# Mutations in a nanobody designed against a Paenibacillus DUF2642 protein

The target was a DUF2642 domain-containing protein from Paenibacillus.

Target sequence: MNSNQMFNYNVNQPFPHPPTSHHVVVHPVDPYVVETLKSMIGKYVVLETTRGRIDGCVVDSKPDHVILDVYGKKFFVRISEIVWIMPN

Starting nanobody, numbered sequentially along the chain: QVQLQESGGGLVQAGGSLRLSCAASGSTVRIISEGWYRQAPGKEREFVAGIYSNGRTYYADSVKGRFTISRDNDTVYLQMNSLKPEDTAVYYCAATVVVSGGEYDFYDYWGQGTQVTVSS

Structure prediction before any mutation:
């Protein structure tokens, strides 16, 4: 039995297409943490991270990281690594 | 548009003092930190002292106890005491300013520098 015959369609009929798969890229985002950090732009904070404590002035916050000014250097701290935030 | 203007540099004998000033001017801006950096010939620019908008100050280990940073409204001062020949450098004022728009909502601004020369 030839397996190719199961695809012998009438050429005038549309071939059924599988549904288009729409993949939504889901970033792990803590939207309330991001909004909290954005509210603290220009303010001094202490961050506890999984690798230690860092303190500085909040410069900006994006969905996946916060930027601190620490002695004139910019530290890009992953939000996923933040345990707690202490405003000063 | 922020402009930073340094002043107070010059020639001084070892053990002497100088006071640097950095005046900020421009449109309404939100400055979150200001600081002093220095660069000696043939060396990389290095951090000296900084002050945040909340008044907290920070110092490089090499100047701690000898230099004092302070702020009065739009002017930041660096009082330099017990100067050593190794403090000879061009001193730059810098500020981090929060702005709106762009990929990141901040910019760093730099002054043009003032020469400090400490003779033996």
């Amino acid at each position: 039995m030839n397996s190719n015959q199961m695809f012998n369609y009438n050429v005038n009929q549309p071939f059924p297409h599988p549904p288009t798969s729409h993949h939504v890229v889901v970033h792990p985002v803590d939207p309330y943490v991001v909004e909290t950090l954005k509210s603290m732009i220009g303010k001094y904070v202490v961050l506890e991270t999984t690798r230690g404590r860092i303190d500085g002035c909040v410069v900006d916050s994006k969905p996946d990281h916060v930027i601190l000014d620490v002695y004139g250097k910019k530290f890009f701290v992953r939000i996923s690594e933040i345990v707690w935030i202490m405003p000063n | 548009q922020v402009q930073l203007q340094e002043s107070g540099g010059g020639l001084v004998q070892a053990g002497g003092s100088l006071r640097l000033s950095c005046a900020a001017s421009g449109s309404t801006v939100r400055i979150i930190s200001e600081g002093w950096y220095r660069q000696a010939p043939g060396k990389e620019r290095e951090f000296v002292a900084g002050i945040y908008s909340n008044g907290r100050t920070y110092y490089a280990d090499s100047v701690k106890g000898r230099f004092t940073i302070s702020r009065d409204n739009d002017t930041v001062y660096l009082q330099m005491n017990s100067l050593k020949p190794e403090d000879t450098a061009v001193y730059y004022c810098a500020a981090t300013v929060v702005v709106s728009g762009g990929e990141y909502d901040f910019y760093d601004y730099w002054g043009q520098g003032t020469q400090v020369t400490v003779s033996s």

Every structure and every effect on binding described here was predicted by computation, and none was measured.

1. The first variant was S53K+T96I. In the starting nanobody, S53 of CDR2 hydrogen-bonded to the backbone of target G42, while T96 of CDR3 hydrogen-bonded to target D69 and K74 and lay against the lysine. The pair was expected to hurt binding, and the starting design remained the incumbent. No reliable complex emerged. Isoleucine lacks threonine's hydroxyl and could not have kept its side-chain hydrogen bonds, although the new lysine may have shared the blame.

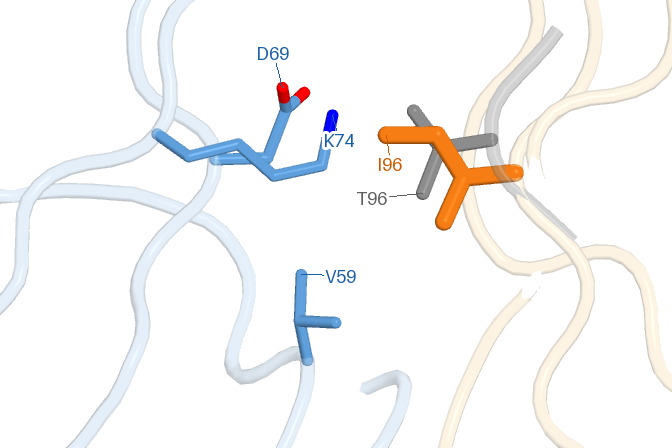
T96I is shown beside target V59, D69 and K74, with the old side chain gray, the new one orange and target residues blue. Each close-up shows one of several predicted models, with close polar atoms joined by dashes; the text goes by what most predictions agree on, which may be fewer bonds.

2. N54S+E103D+D105F altered two loops. N54 of CDR2 rested on target Y44; in CDR3, E103 made a backbone hydrogen bond to target K62, and D105 sat against the like-charged target D60. The combination was expected to hurt and was dropped. The nanobody could not be placed with confidence, leaving the cause unclear. Removing an apparent charge repulsion did not suffice in this company.

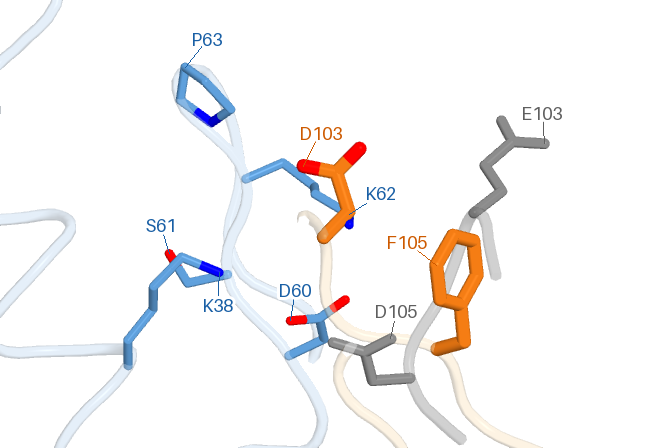
D105F and E103D are overlaid on the incumbent's pose near target D60, S61 and K62.

3. In S53G+N54E+F106Y, the residues replaced were the serine bonded to target G42, the asparagine on target Y44, and a CDR3 phenylalanine lying across target V59, I67 and K74. These mutations were expected to help, and the variant became the incumbent. E54 and Y106 kept their predecessors' partners, while G53 made no lasting contact. Elsewhere, binder R30 gained packing against target I41, but I32 lost its contact with target G42 and T96 its hydrogen bond to target D69. Glycine may have let CDR2 settle differently, but no single mutation could be credited.

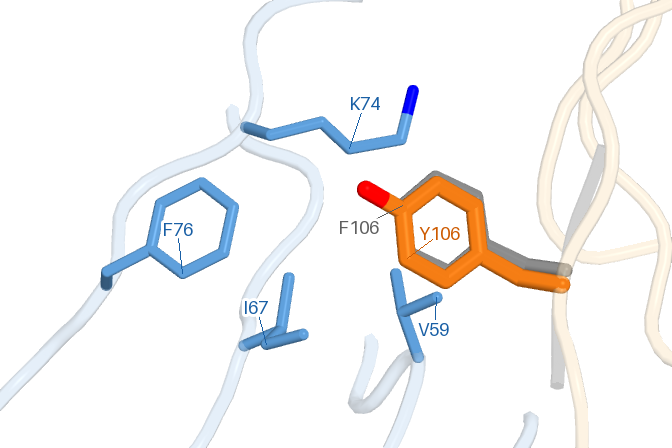
F106Y is shown with target V59, I67, K74 and F76.

4. Y104L replaced a CDR3 tyrosine that, in the incumbent, only grazed target D60 and K62. Predicted binding was essentially unchanged, so the incumbent stood. Leucine brushed target D60 alone, suggesting that the aromatic ring had been contributing little.

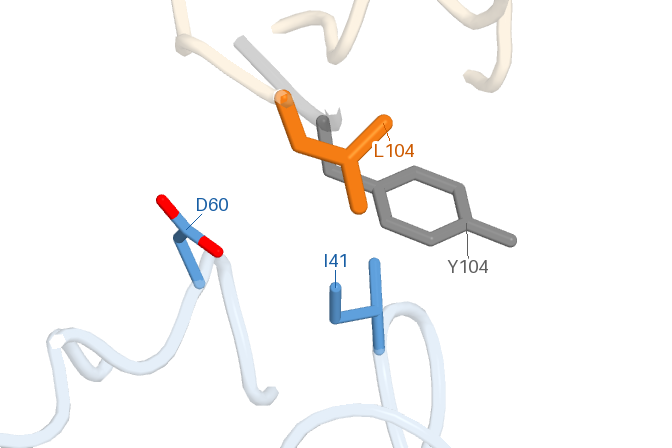
Y104L is shown near target I41 and D60.

5. Y58W enlarged the CDR2 ring that leaned on target Y71. The mutation was expected to help and was carried forward. Tryptophan preserved the packing and added a hydrogen bond to the backbone of target Y71. An indole offers both a broad face and an NH donor, and in this pose it apparently could use both.

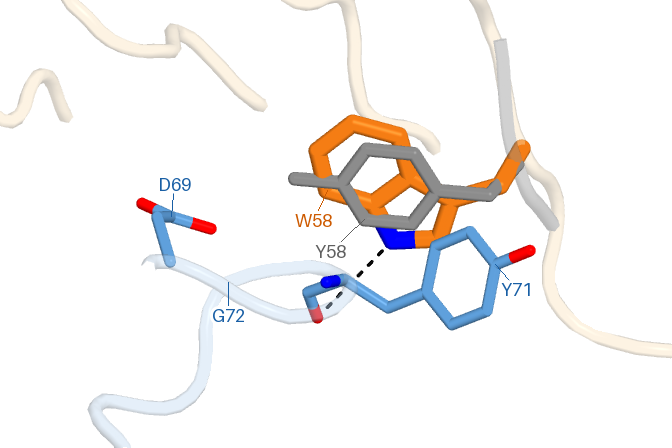
Y58W is shown with target D69, Y71 and G72.

6. Y52A+R56F+W58Y changed three CDR2 residues. Y52 had covered target Y44, C57 and D69 and hydrogen-bonded to the backbone of target D69 and Y71; R56 had touched target Y44, and W58 had engaged target Y71. Together the mutations were expected to help, giving a new incumbent.

The pose shifted. A52 only skimmed the surface, F56 met target Y44 and N88, and Y58 spanned target Y44, C57 and Y71. Binder I32 exchanged target D69 for G42, S33 reached target C57, and framework Y37 reached target Y71. Removing the bulky Y52 plausibly let its neighbors close onto the target's tyrosines, though the three effects were not separated.

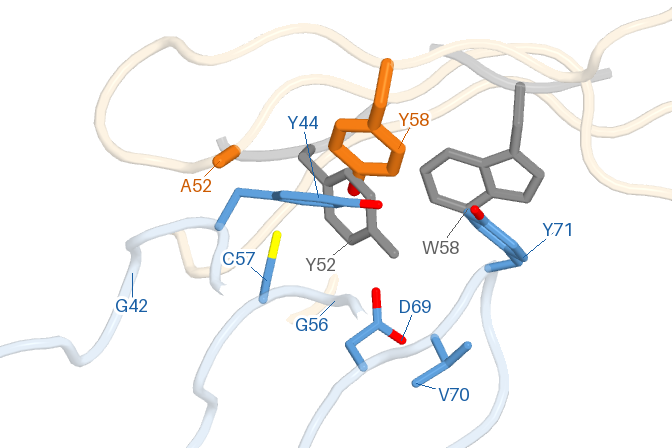
Y52A and W58Y are shown with target G42, Y44, C57, D69 and Y71.

7. V98I+Y106I placed two isoleucines in CDR3, where V98 had lightly touched target V59 and Y106 had covered target V59, I67 and K74. This was expected to hurt, and the incumbent was retained. I98 scarcely reached target I41, and I106 kept only target V59. Binder I32 also lost target G42, and E103 approached the like-charged target D60. Isoleucine at 106 was probably too short to span the patch that a ring had covered.

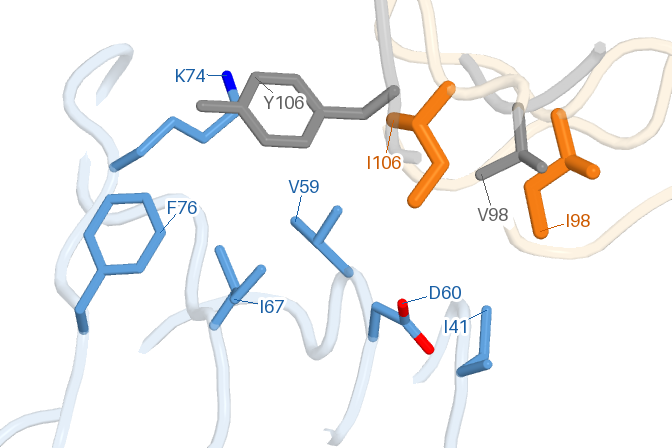
Y106I and V98I are shown with target I41, V59, I67 and K74.

8. Next came G53T+F56I+Y106W. G53 by then shared a backbone-to-backbone hydrogen bond with target G42, F56 lay on target Y44 and N88, and Y106 occupied its patch around target I67. The set was expected to hurt greatly and was discarded. T53 kept the bond and added packing, but I56 lost target N88 and W106 lost target I67. Binder E54 traded its bond with target G42 for one to the backbone of target Y44. A poorer fit at 56 or 106 was a plausible cause, since even the larger tryptophan reached less of the patch.

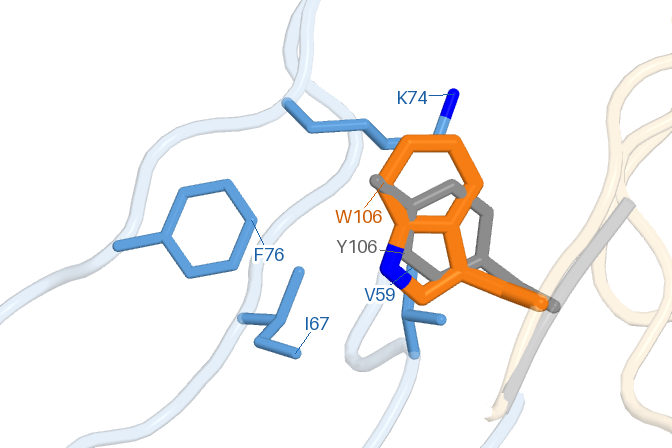
Y106W is shown with target V59, I67, K74 and F76.

9. A52Y+G53S+F56Y restored two starting residues and added a hydroxyl at 56. A52 had skimmed target G42, Y44 and C57, G53 had bonded to target G42, and F56 had contacted target Y44 and N88. The changes were expected to hurt badly, and none was kept. Y52 recovered much of its original footprint and S53 bonded to the backbone of target G42, but Y56 held only target Y44. Although binder V98 gained target V59, S33 lost target C57 and Y37 lost target Y71 and G72. The large residue at 52 may have made its own contacts at the expense of others.

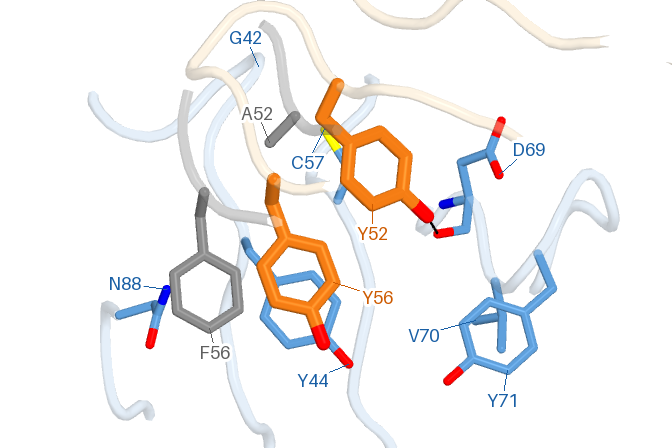
A52Y and F56Y are shown with target Y44, C57, D69, Y71 and N88.

10. T96K replaced the CDR3 threonine that nestled against target V59 and K74 and hydrogen-bonded to the latter. Alone, it was expected to hurt severely, and threonine stayed. No dependable binding mode was found. A long cationic chain probably both crowded the site and repelled target K74.

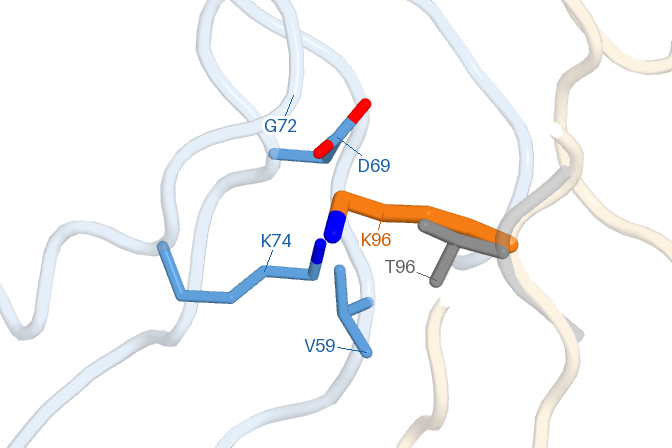
T96K is overlaid on the incumbent's pose beside target V59, D69, G72 and K74.

11. R30E+Y58W reversed a CDR1 charge and revisited tryptophan in CDR2. R30 had lain against target I41 and bonded to its backbone, while Y58 had bridged target Y44, C57 and Y71. The pair was expected to hurt substantially and was rejected. E30 made no persistent contact, and W58 lost target C57. Binder I32 gained target I41, but the hydrogen bonds from S33, E54 and T96 to target D69, G42 and K74, respectively, disappeared. Glutamate could not replace arginine as a side-chain donor, and tryptophan's earlier advantage may have belonged to the earlier pose.

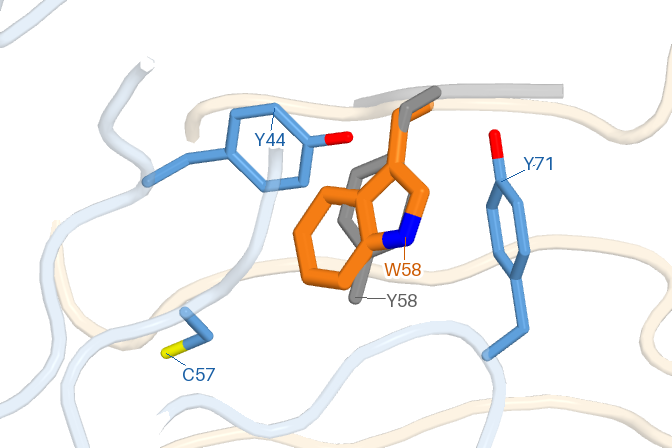
Y58W is shown with target Y44, C57 and Y71.

12. Y58K+D105Q+Y106D exchanged two rings for charged groups: Y58 on target Y44, C57 and Y71, and Y106 on target V59, I67 and K74. D105 had no stable partner. The variant was expected to hurt binding greatly, leaving the incumbent in place. It yielded no trustworthy complex. A likely reason was the cost of stripping water from charges at largely nonpolar patches, together with the loss of aromatic packing.

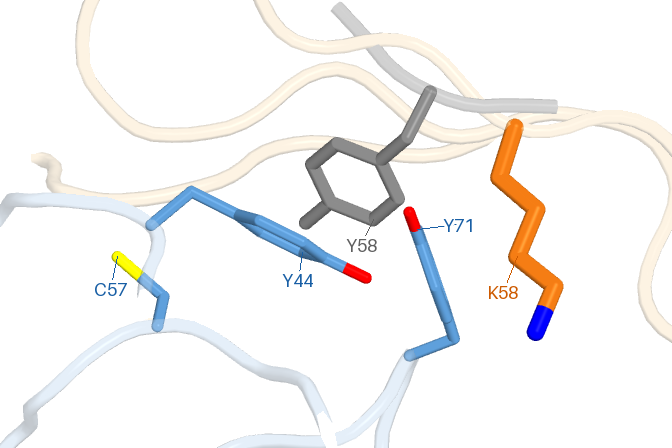
Y58K is shown with target Y44, C57 and Y71.

13. R30W+I32L was confined to CDR1, where R30 held target I41 and I32 fitted against target G42 and V59. These mutations were expected to hurt markedly and were set aside. The binding geometry was uncertain. Tryptophan lacks arginine's flexible reach and leucine branches differently from isoleucine, so either could have spoiled the fit.

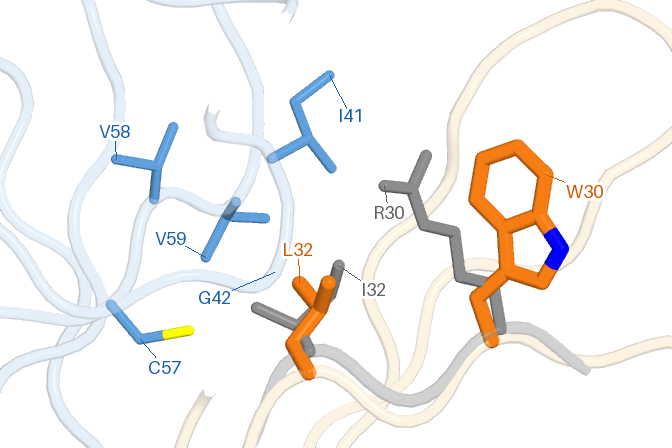
I32L and R30W are shown with target I41, G42, C57 and V59.

14. Y106K+D108A changed two CDR3 partners of target K74: the ring that also covered target V59 and I67, and an aspartate that formed a salt bridge with the lysine. The exchange was expected to hurt heavily, and the incumbent held. No convincing pose resulted. Removing a countercharge while adding a positive charge presumably made the loop inhospitable to target K74.

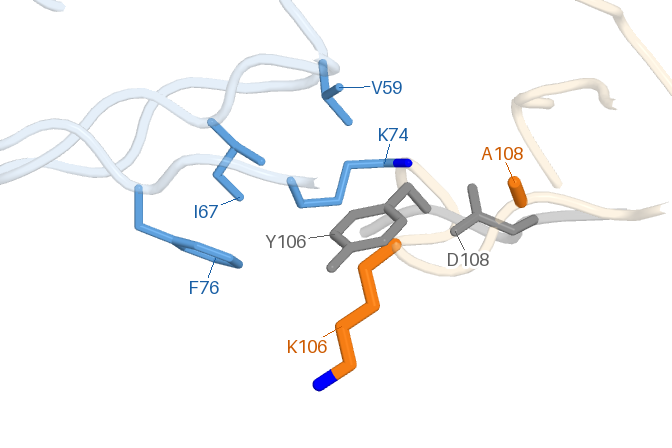
Y106K and D108A are overlaid on the incumbent's pose with target V59, I67, K74 and F76.

15. I32W enlarged the CDR1 side chain seated on target G42 and V59. This single mutation was expected to hurt severely and was not adopted. The complex could not be modelled reliably, probably because an indole needed more room than lay so near the target's backbone.

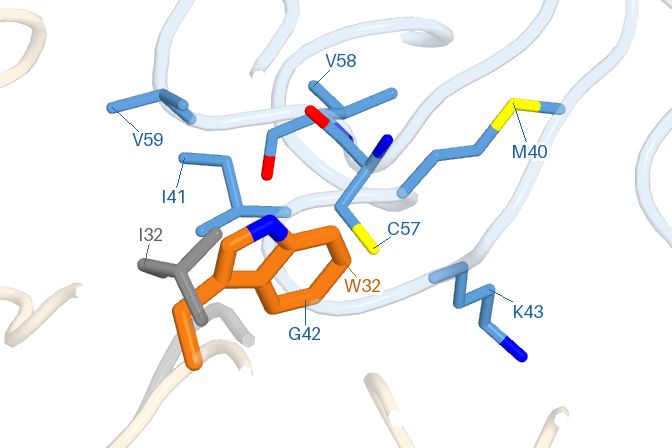
I32W is overlaid on the incumbent's pose near target I41, G42, C57 and V59.

16. G53E+Y104L replaced the glycine bonded to the backbone of target G42 and a tyrosine that had no regular target contact. The pair was expected to help, and the variant took over as incumbent. E53 retained the backbone bond and also pressed against target G42, whereas L104 stayed free. Binder E54 gained a hydrogen bond to the backbone of target Y44, and Y106 reached target F76. Because Y104L alone had been neutral, albeit in an earlier background, G53E was the likelier source of the gain.

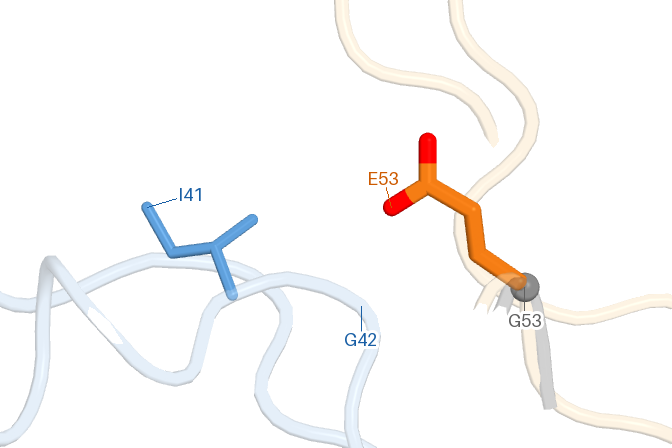
G53E is shown beside target I41 and G42.

17. E53Q+F56N put amides in place of the glutamate on target G42 and the ring on target Y44 and N88. This was expected to hurt, so the incumbent remained. Q53 reproduced the glutamate's contacts, but N56 kept only target Y44. Loss of the ring seemed the simpler explanation, although the charge at 53 could also have mattered.

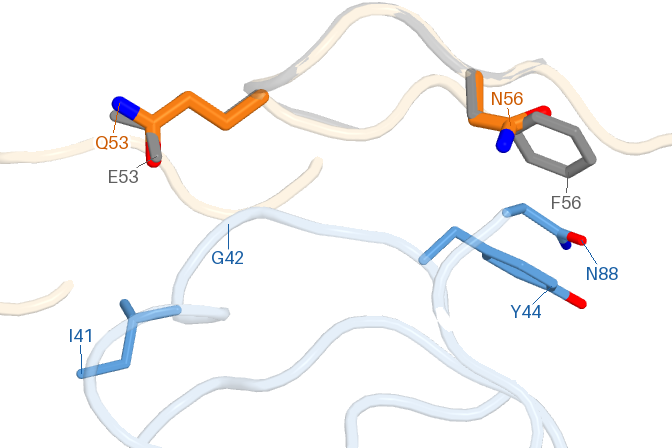
E53Q and F56N are shown with target I41, G42, Y44 and N88.

The best design overall was variant 16, which differed from the start by Y52A+S53E+N54E+R56F+Y104L+F106Y. It was predicted to bind far better than the starting nanobody, with a confidently modelled interface.

Final sequence: QVQLQESGGGLVQAGGSLRLSCAASGSTVRIISEGWYRQAPGKEREFVAGIAEEGFTYYADSVKGRFTISRDNDTVYLQMNSLKPEDTAVYYCAATVVVSGGELDYYDYWGQGTQVTVSS

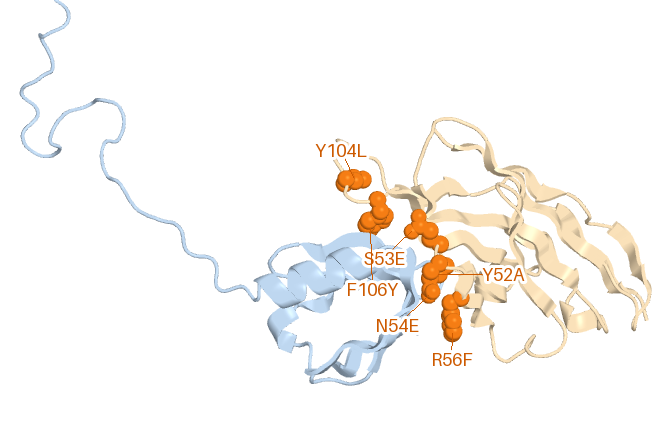
The whole final complex is shown with the target pale blue, the binder pale orange and the side chains that differ from the start as orange spheres.

The predictions favored aromatic side chains on two patches of the target. Binder F56 and Y58 covered target Y44, C57, Y71 and N88, with framework Y37 and F47 also meeting target Y71, an arrangement that came with a small residue at 52. Binder Y106 covered target V59, I67, K74 and F76. Variants carrying aliphatic, charged or larger residues at 106 all fared worse, though always alongside other mutations.

Around these patches, the predictions favored close-fitting and polar partners: a compact T96 and an acidic D108 for target K74, the S33 hydroxyl for target D69, R30 for the backbone of target I41, and I32 for target G42 and V59. Glutamates at binder 53 and 54 followed target G42 to Y44, bonding largely through backbone atoms, while binder position 104 accepted tyrosine or leucine. The clearest things to avoid were tryptophan at 32 and lysine at 96, each strongly disfavored alone. Combined mutations also argued against replacing R30 or F56, putting a charge at 58, or returning bulk to 52 once the pose had shifted.